Biochemist: The target is a TIR domain-containing protein from a Candidatus Aminicenantes bacterium, possibly just one domain of it.

Target sequence: MPPPESPIESKDAIRQIFISYSHKDKKFVNRLTIDLENAGMNVWVDEKKIKVGDSIPQKVEEGISGCDFFCLVISRHSVNSKWVEREYRTALNMQLSPGTTPKILPLLIEGVELPLLLREIKYADFSRDYKSGFNDLLNAIKKQ

Starting binder, an 89-residue minibinder: HRRERRRAFRLLRELDREAREALERYERRRAEGADEDVADADRMLTIFKLVLAFALIRRLARDFGASRDPEFQRLERRLRAYVRRLRRQ

Backbone model:
Amino acid sequence: MPPPESPIESKDAIRQIFISYSHKDKKFVNRLTIDLENAGMNVWVDEKKIKVGDSIPQKVEEGISGCDFFCLVISRHSVNSKWVEREYRTALNMQLSPGTTPKILPLLIEGVELPLLLREIKYADFSRDYKSGFNDLLNAIKKQ
Amino acid sequence: HRRERRRAFRLLRELDREAREALERYERRRAEGADEDVADADRMLTIFKLVLAFALIRRLARDFGASRDPEFQRLERRLRAYVRRLRRQ
Repeated sequence: MPPPESPIESKDAIRQIFISYSHKDKKFVNRLTIDLENAGMNVWVDEKKIKVGDSIPQKVEEGISGCDFFCLVISRHSVNSKWVEREYRTALNMQLSPGTTPKILPLLIEGVELPLLLREIKYADFSRDYKSGFNDLLNAIKKQ
Repeated sequence: HRRERRRAFRLLRELDREAREALERYERRRAEGADEDVADADRMLTIFKLVLAFALIRRLARDFGASRDPEFQRLERRLRAYVRRLRRQ
């Protein structure tokens, strides 16, 4: 059972978002986390260094096992487009049963070339303008 | 159906192996003192494979009633151990 759960389950379940990123993109992810939480999402991040009083292992484990959306931050610091194409295609082939497979959402934050085939897939483009990218992401989450 | 169940188990075994291999590379790079940027790709891959593997775990439990299958239980325990190993990094 994914933590934390909204007490309002009749209409809108709180979306569980996991963000995977290179630590060099942490400033972007910090901003994105705040904005997603303000939009009513629960956000799980892969945080390698623990702050006093908070446990990264608990957040990572819960997000890995129960997220609704897996956001993959793509930049020159993280994974390249060939990696994304290979692994994203594998995930799409697994998304045959509604409600069991998290939706994989690429988040492009820098001018990394995407293979033409990936341009047919919805991704959030933050590379031109952050607010435009955030709107792309919200639309993808709403459409589910 | 039995065919779809077998395919799901086959894919889960593959994801278990891939997650373990990526995790071992990540652990090795950390032990060698590699820059965190160099290790980031293996950590991201490990987490990605684990997310996919747990999606299959949920599917096998929900769609095929596999929660009592000894192989299911063994694989789930291993996958959770990989997550705990990532936590210690």

Where does the binder sit?

Structural biologist: Mainly with its second helix against hydrophobic strand and helix residues of the target, bordered by polar loops. Structures and outcomes here are computed predictions, with no binding measurements behind them. Each mutant alters the binder and is compared with the parent sequence, the best design so far.

Biochemist: Leu11, in helix 1, rests on the target's Met94; Ala39, in helix 2, has no steady partner. What happens to binding with Leu11→Arg/Ala39→Gln?

Structural biologist: Predicted binding improves, and this becomes the parent sequence. Arg11 only grazes the target's Asn93 and Met94, and Gln39 stays unpartnered, so the contacts don't explain the gain.

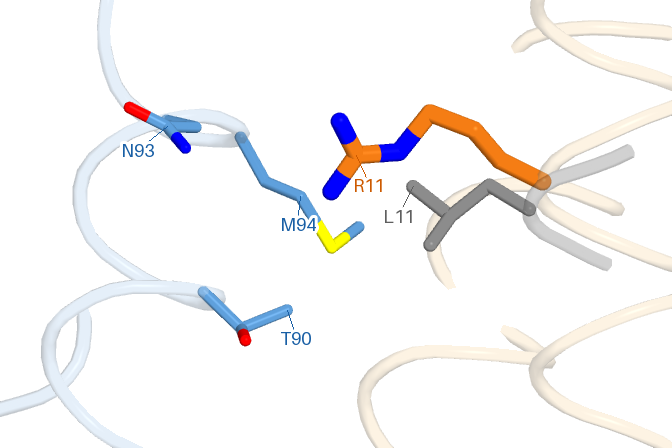
Leu11→Arg near the target's Asn93 and Met94, with the old side chain gray, the new orange and target residues blue. Only one of the repeated predictions is pictured each time, with dashes for its possible hydrogen bonds; a bond that most other predictions lack is treated as absent in the text.

Biochemist: Glu18, in helix 1, lies near the target's like-charged Glu87; Leu56, in helix 2, touches its Met94. Does Glu18→Phe/Leu56→Pro weaken the interaction?

Structural biologist: No, the modelled interaction tightens, and both replacements are carried forward. The binder's Phe18, Glu14 and Leu15 now meet the target's Met94, while Pro56 brushes its Leu96. Trading repulsion for hydrophobic contact plausibly helps, though proline may contribute.

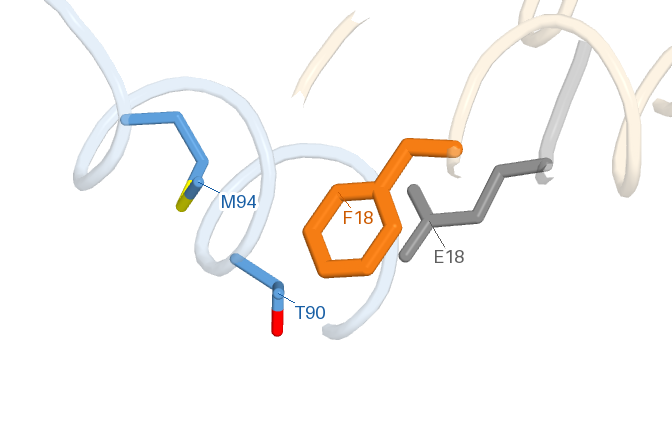
Glu18→Phe beside the target's Thr90 and Met94.

Biochemist: Phe48, in helix 2, nestles among the target's Phe70, Tyr88, Ala91, Leu92 and Ile104; Arg80, in helix 3, pairs with its Glu61. Would Phe48→Trp/Arg80→Ile make a poorer binder?

Structural biologist: Yes, a poorer one is predicted. Trp48 additionally reaches the target's Leu72, but Ile80 touches Glu61 without a salt bridge. Crowding or the lost charge pair could be responsible.

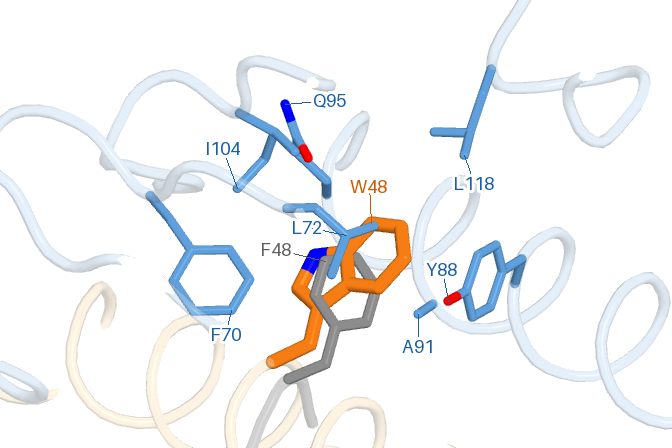
Phe48→Trp among the target's Phe70, Leu72, Tyr88 and Ile104.

Biochemist: Leu52, in helix 2, contacts the target's Ala91 and Gln95; Arg87, in helix 3, its Val60. Up, down or flat after Leu52→Lys/Arg87→Lys?

Structural biologist: Down, by prediction. Lys87 keeps its contact, and Lys52 hydrogen-bonds to the target's backbone at Ala91 and Met94, whose bond to the binder's Arg11 disappears. Partly burying a charge may cost more than the new bonds repay.

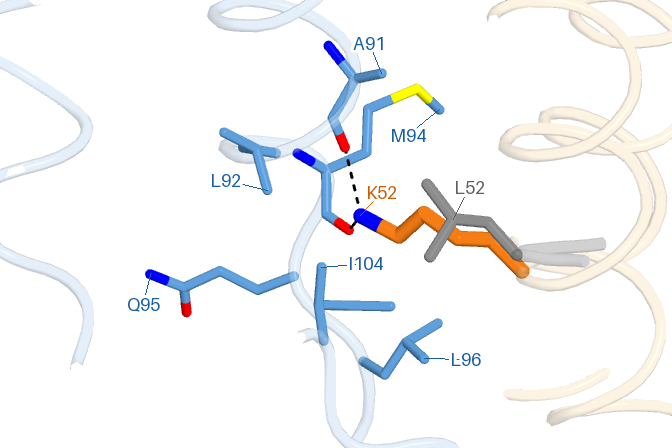
Leu52→Lys near the target's Ala91, Met94 and Leu96.

Biochemist: In helix 2, Leu45 lies against the target's Trp83, Glu87 and Tyr88, while Arg62 has no lasting contact. True or false: Leu45→Tyr/Arg62→Gln binds less tightly than the parent sequence.

Structural biologist: True, as modelled. Tyr45 keeps the same neighbours and Gln62 finds none, but the binder's Arg11 and Arg25 lose contacts. The bulkier ring may nudge helix 1 aside.

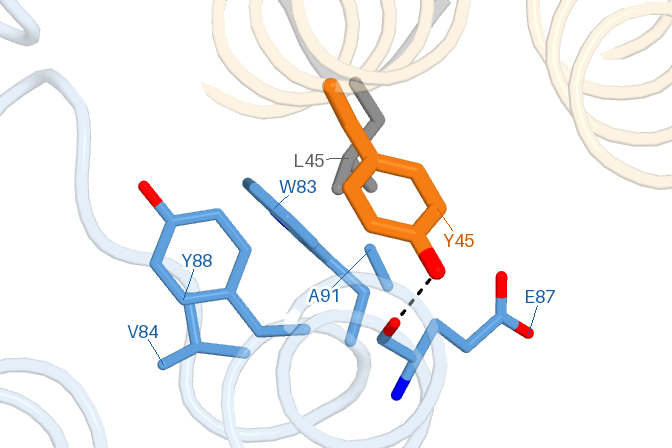
Leu45→Tyr against the target's Trp83, Glu87 and Tyr88.

Biochemist: Arg29, in helix 1, and Asp42, in helix 2, both skim the target's Trp83. Does Arg29→His/Asp42→Glu bring stronger binding?

Structural biologist: No, computed binding roughly matches the parent sequence, which stays. His29 makes no steady contact, Glu42 still skims Trp83, and the binder's Arg25 loses its salt bridge to the target's Glu87. These peripheral positions seem tolerant.

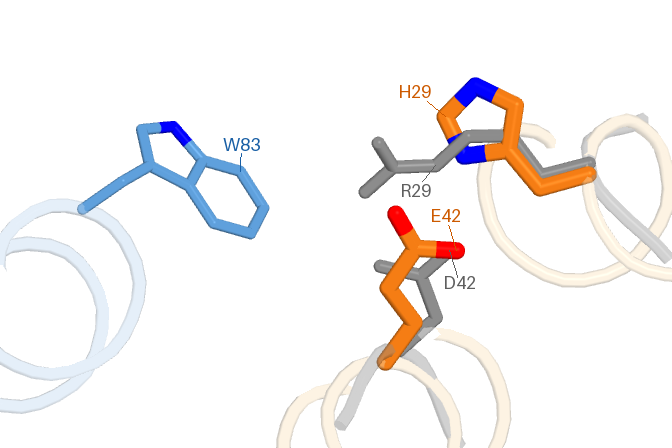
Arg29→His/Asp42→Glu around the target's Trp83.

Biochemist: Phe48 fills its hydrophobic pocket, and neighbouring Lys49 pairs with the target's Glu87 and touches its Ala91. What happens with Phe48→Ile/Lys49→Leu?

Structural biologist: Predicted binding deteriorates sharply, and the binder can't be placed reliably. Isoleucine may underfill the pocket, and leucine can't form the salt bridge; their effects can't be separated.

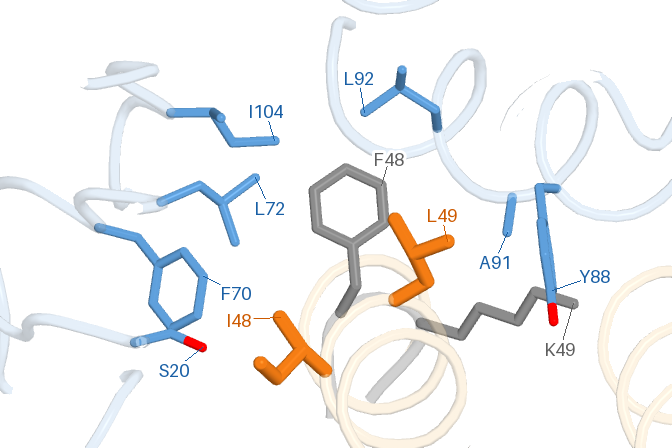
Phe48→Ile/Lys49→Leu near the target's Phe70, Tyr88 and Ala91.

Biochemist: In helix 2, Asp40 hydrogen-bonds to the target's Ser22 and His23, and Arg59 leans on its Leu96. Does Asp40→Leu/Arg59→Leu weaken the interaction?

Structural biologist: Yes, greatly in the prediction, leaving the binder's position uncertain. Leucine's side chain can't accept hydrogen bonds, so I suspect the loss of Asp40's grip on that loop.

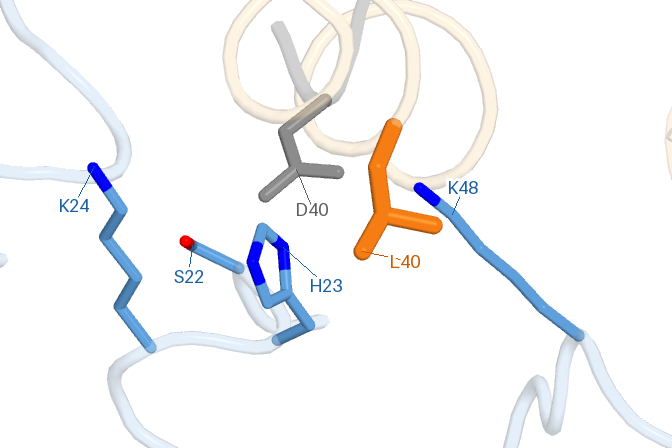
Asp40→Leu, overlaid on the parent's pose, by the target's Ser22 and His23.

Biochemist: Also in helix 2, Met44 touches the target's Tyr21, Ser22 and Ser78, and Arg58 hydrogen-bonds to its backbone at Ser65, Cys67 and Thr101. Would Met44→Leu/Arg58→Leu make a poorer binder?

Structural biologist: Yes, a far poorer one is expected, with no dependable arrangement of the complex. Leucine lacks both methionine's flexible reach and arginine's hydrogen-bond donors; either might matter.

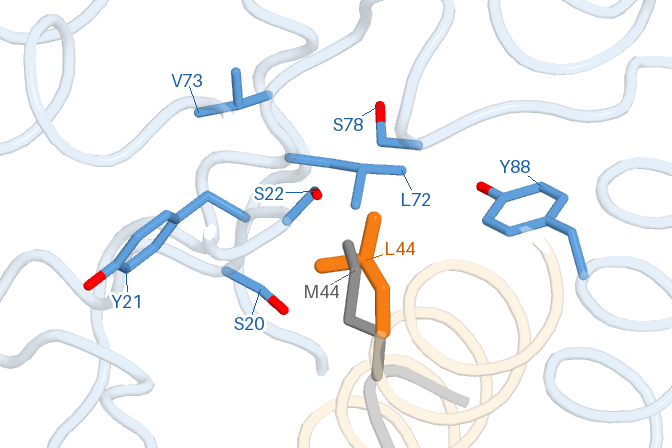
Met44→Leu near the target's Tyr21, Ser22 and Ser78.

Biochemist: Arg59 sits on the target's Leu96, and Arg87 on its Val60. Up, down or flat after Arg59→Tyr/Arg87→Leu?

Structural biologist: Flat, in the model, so the parent sequence stays. Both contacts persist, and Leu87 also reaches the target's Glu61. Nonpolar contact apparently suffices at these positions.

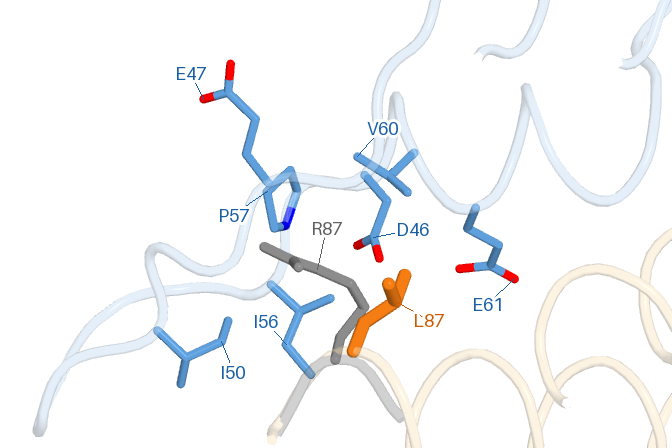
Arg87→Leu near the target's Val60 and Glu61.

Biochemist: In helix 2, Arg43 forms a salt bridge with the target's Asp46, and Ala55 grazes its Thr101 and Pro102. True or false: Arg43→Tyr/Ala55→Val binds less tightly.

Structural biologist: True, according to the prediction. Tyr43 hydrogen-bonds to Asp46 and touches the target's Lys48, while Val55 meets its Thr100. A neutral bond may substitute poorly for the charge pair, or valine may crowd the loop.

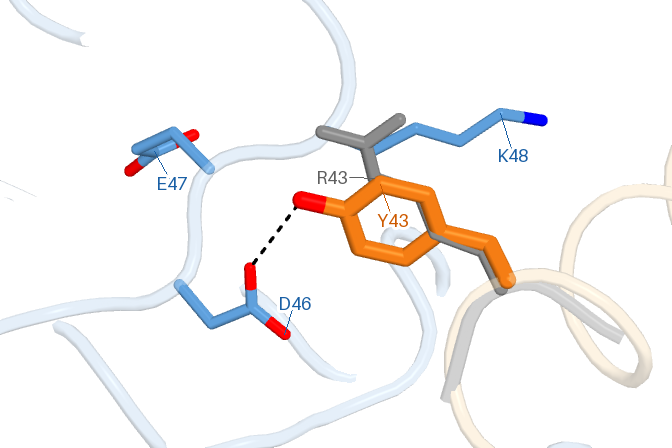
Arg43→Tyr beside the target's Asp46 and Lys48.

Biochemist: Asp40 bonds to the target's Ser22 and His23, with Met44 alongside at its Tyr21, Ser22 and Ser78. Does Asp40→His/Met44→Phe bring stronger binding?

Structural biologist: No, computed binding weakens markedly. His40 bonds to Tyr21's backbone instead, and Phe44 shifts to the target's Ser20, Phe70, Leu72 and Trp83. The new contacts probably can't replace the original hold on the loop.

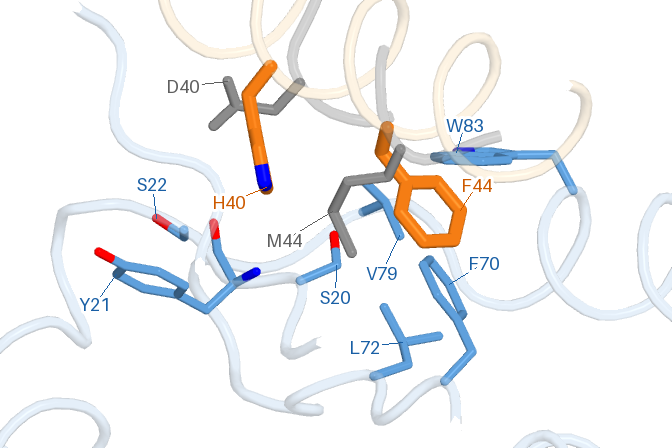
Asp40→His/Met44→Phe among the target's Tyr21, Ser22, Phe70 and Trp83.

Biochemist: Val51, in helix 2, fits against the target's Ile64, Phe70 and Pro102, and Arg80 pairs with its Glu61. What happens with Val51→Leu/Arg80→Leu?

Structural biologist: Predicted binding deteriorates substantially. Leu51 trades Ile64 for the target's Cys67, suggesting a tight space, and Leu80, like isoleucine earlier, forfeits the salt bridge.

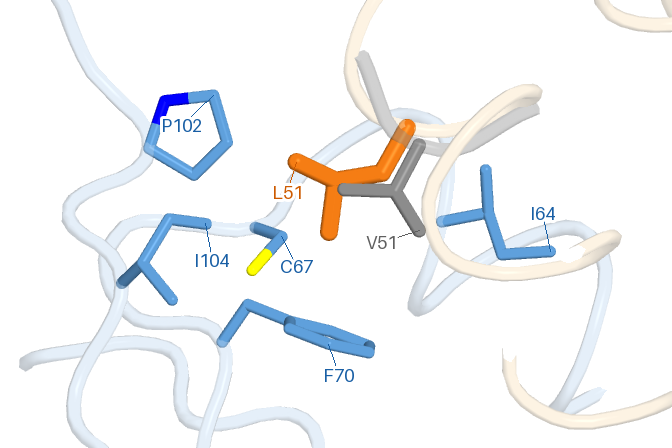
Val51→Leu among the target's Ile64, Cys67, Phe70 and Pro102.

Biochemist: In the parent sequence, Arg11 hydrogen-bonds to the target's Met94 backbone and touches its Leu96, which Pro56 brushes. Does restoring the original residues, Arg11→Leu/Pro56→Leu, weaken the interaction?

Structural biologist: Yes, the modelled interaction is much weaker. Leu11 hardly reaches Met94, and Leu56 has no steady partner. The lost backbone bond is a plausible cause, though proline may also shape helix 2 usefully.

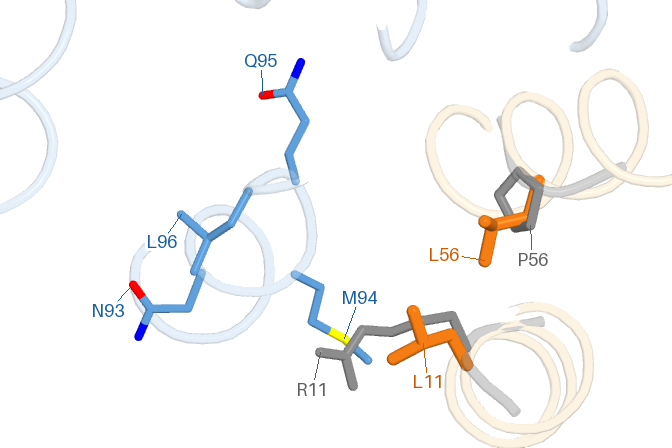
Arg11→Leu/Pro56→Leu near the target's Met94 and Leu96.

Biochemist: The binder's Phe18 covers the target's Met94, and Arg87 touches its Val60. Would Phe18→Glu/Arg87→Ala make a poorer binder?

Structural biologist: Yes, a poorer one, by prediction. Glu18 loses the contact, while Ala87 meets the target's Pro57 and Val60. That fits a benefit from phenylalanine, without isolating it.

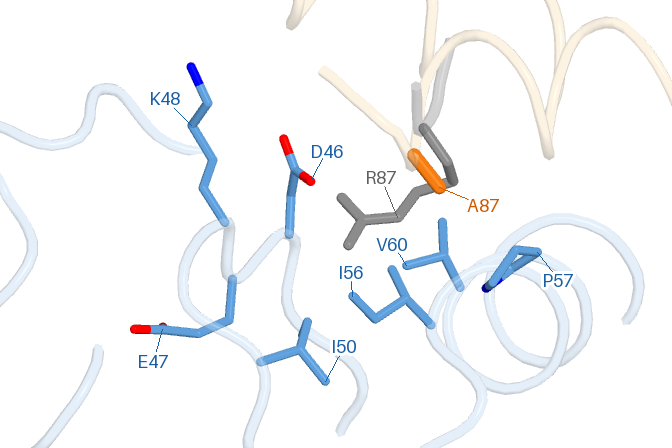
Arg87→Ala near the target's Pro57 and Val60.

Biochemist: Ala41, in helix 2, lightly touches the target's Ser78, Asn80 and Val84, and Phe48 occupies the pocket by its Phe70. Up, down or flat after Ala41→Phe/Phe48→Trp?

Structural biologist: Down, as computed. Phe41 lies on the target's Trp83, Glu87 and Tyr88, while the binder's Leu45 loses Trp83. Trp48 again reaches the target's Leu72. Both tryptophan mutants fall, hinting that it is oversized.

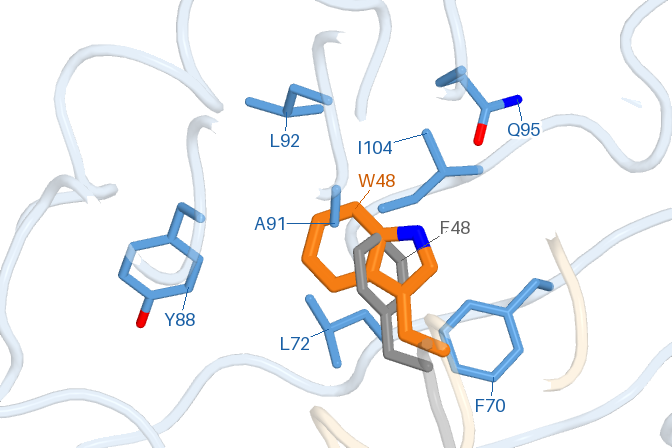
Phe48→Trp in the company of the target's Phe70, Leu72 and Tyr88.

Biochemist: Ala41 makes only glancing contact, whereas Ile47, in the same helix, sits against the target's Phe18, Asp46, Ile64 and Phe70. True or false: Ala41→Gln/Ile47→Val binds less tightly.

Structural biologist: True; predicted binding falls steeply, and no trustworthy placement emerges. Valine may leave a cavity, and glutamine, like phenylalanine, may be too large at position 41.

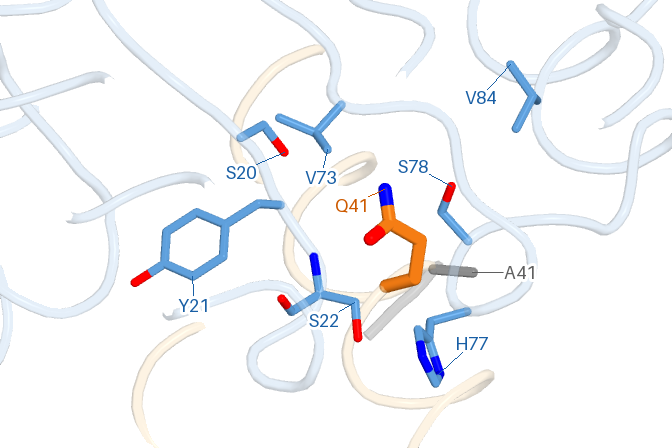
Ala41→Gln near the target's Ser22, Ser78 and Val84.

Biochemist: Which design comes out best?

Structural biologist: The one carrying Leu11→Arg/Glu18→Phe/Ala39→Gln/Leu56→Pro. It is predicted to bind far better than the start, with a confidently modelled interface.

Final sequence: HRRERRRAFRRLRELDRFAREALERYERRRAEGADEDVQDADRMLTIFKLVLAFAPIRRLARDFGASRDPEFQRLERRLRAYVRRLRRQ

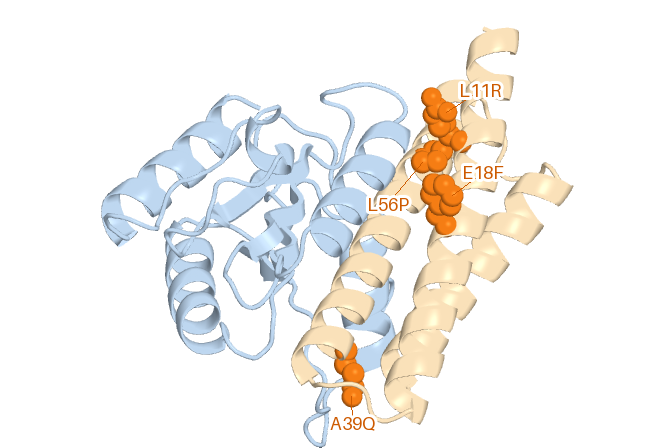
The final complex, target pale blue and binder pale orange, with side chains that differ from the start as orange spheres.

Biochemist: What does this target want from a binder?

Structural biologist: Replacements came in pairs, so individual roles are inferred. The predictions favor closely sized hydrophobic side chains along helix 2: Ile47, Phe48 and Val51 around the target's Phe70, flanked by Met44, Leu45 and Leu52, with small Ala41 nearby.

Around that core, they favor the binder's Asp40 for hydrogen bonds to the target's Ser22 and His23, and Arg58 for bonds to its backbone. Positive charges at binder positions 43, 49 and 80 meet the target's Asp46, Glu87 and Glu61. Arg11 and Phe18 of helix 1 engage its Met94, with Pro56 retained in helix 2.

Binder positions 29, 42, 59 and 87 look more forgiving. The predictions argue against resizing core residues, putting charge at binder position 52 or acid at 18, and exchanging hydrogen bonds or salt bridges for hydrophobic bulk.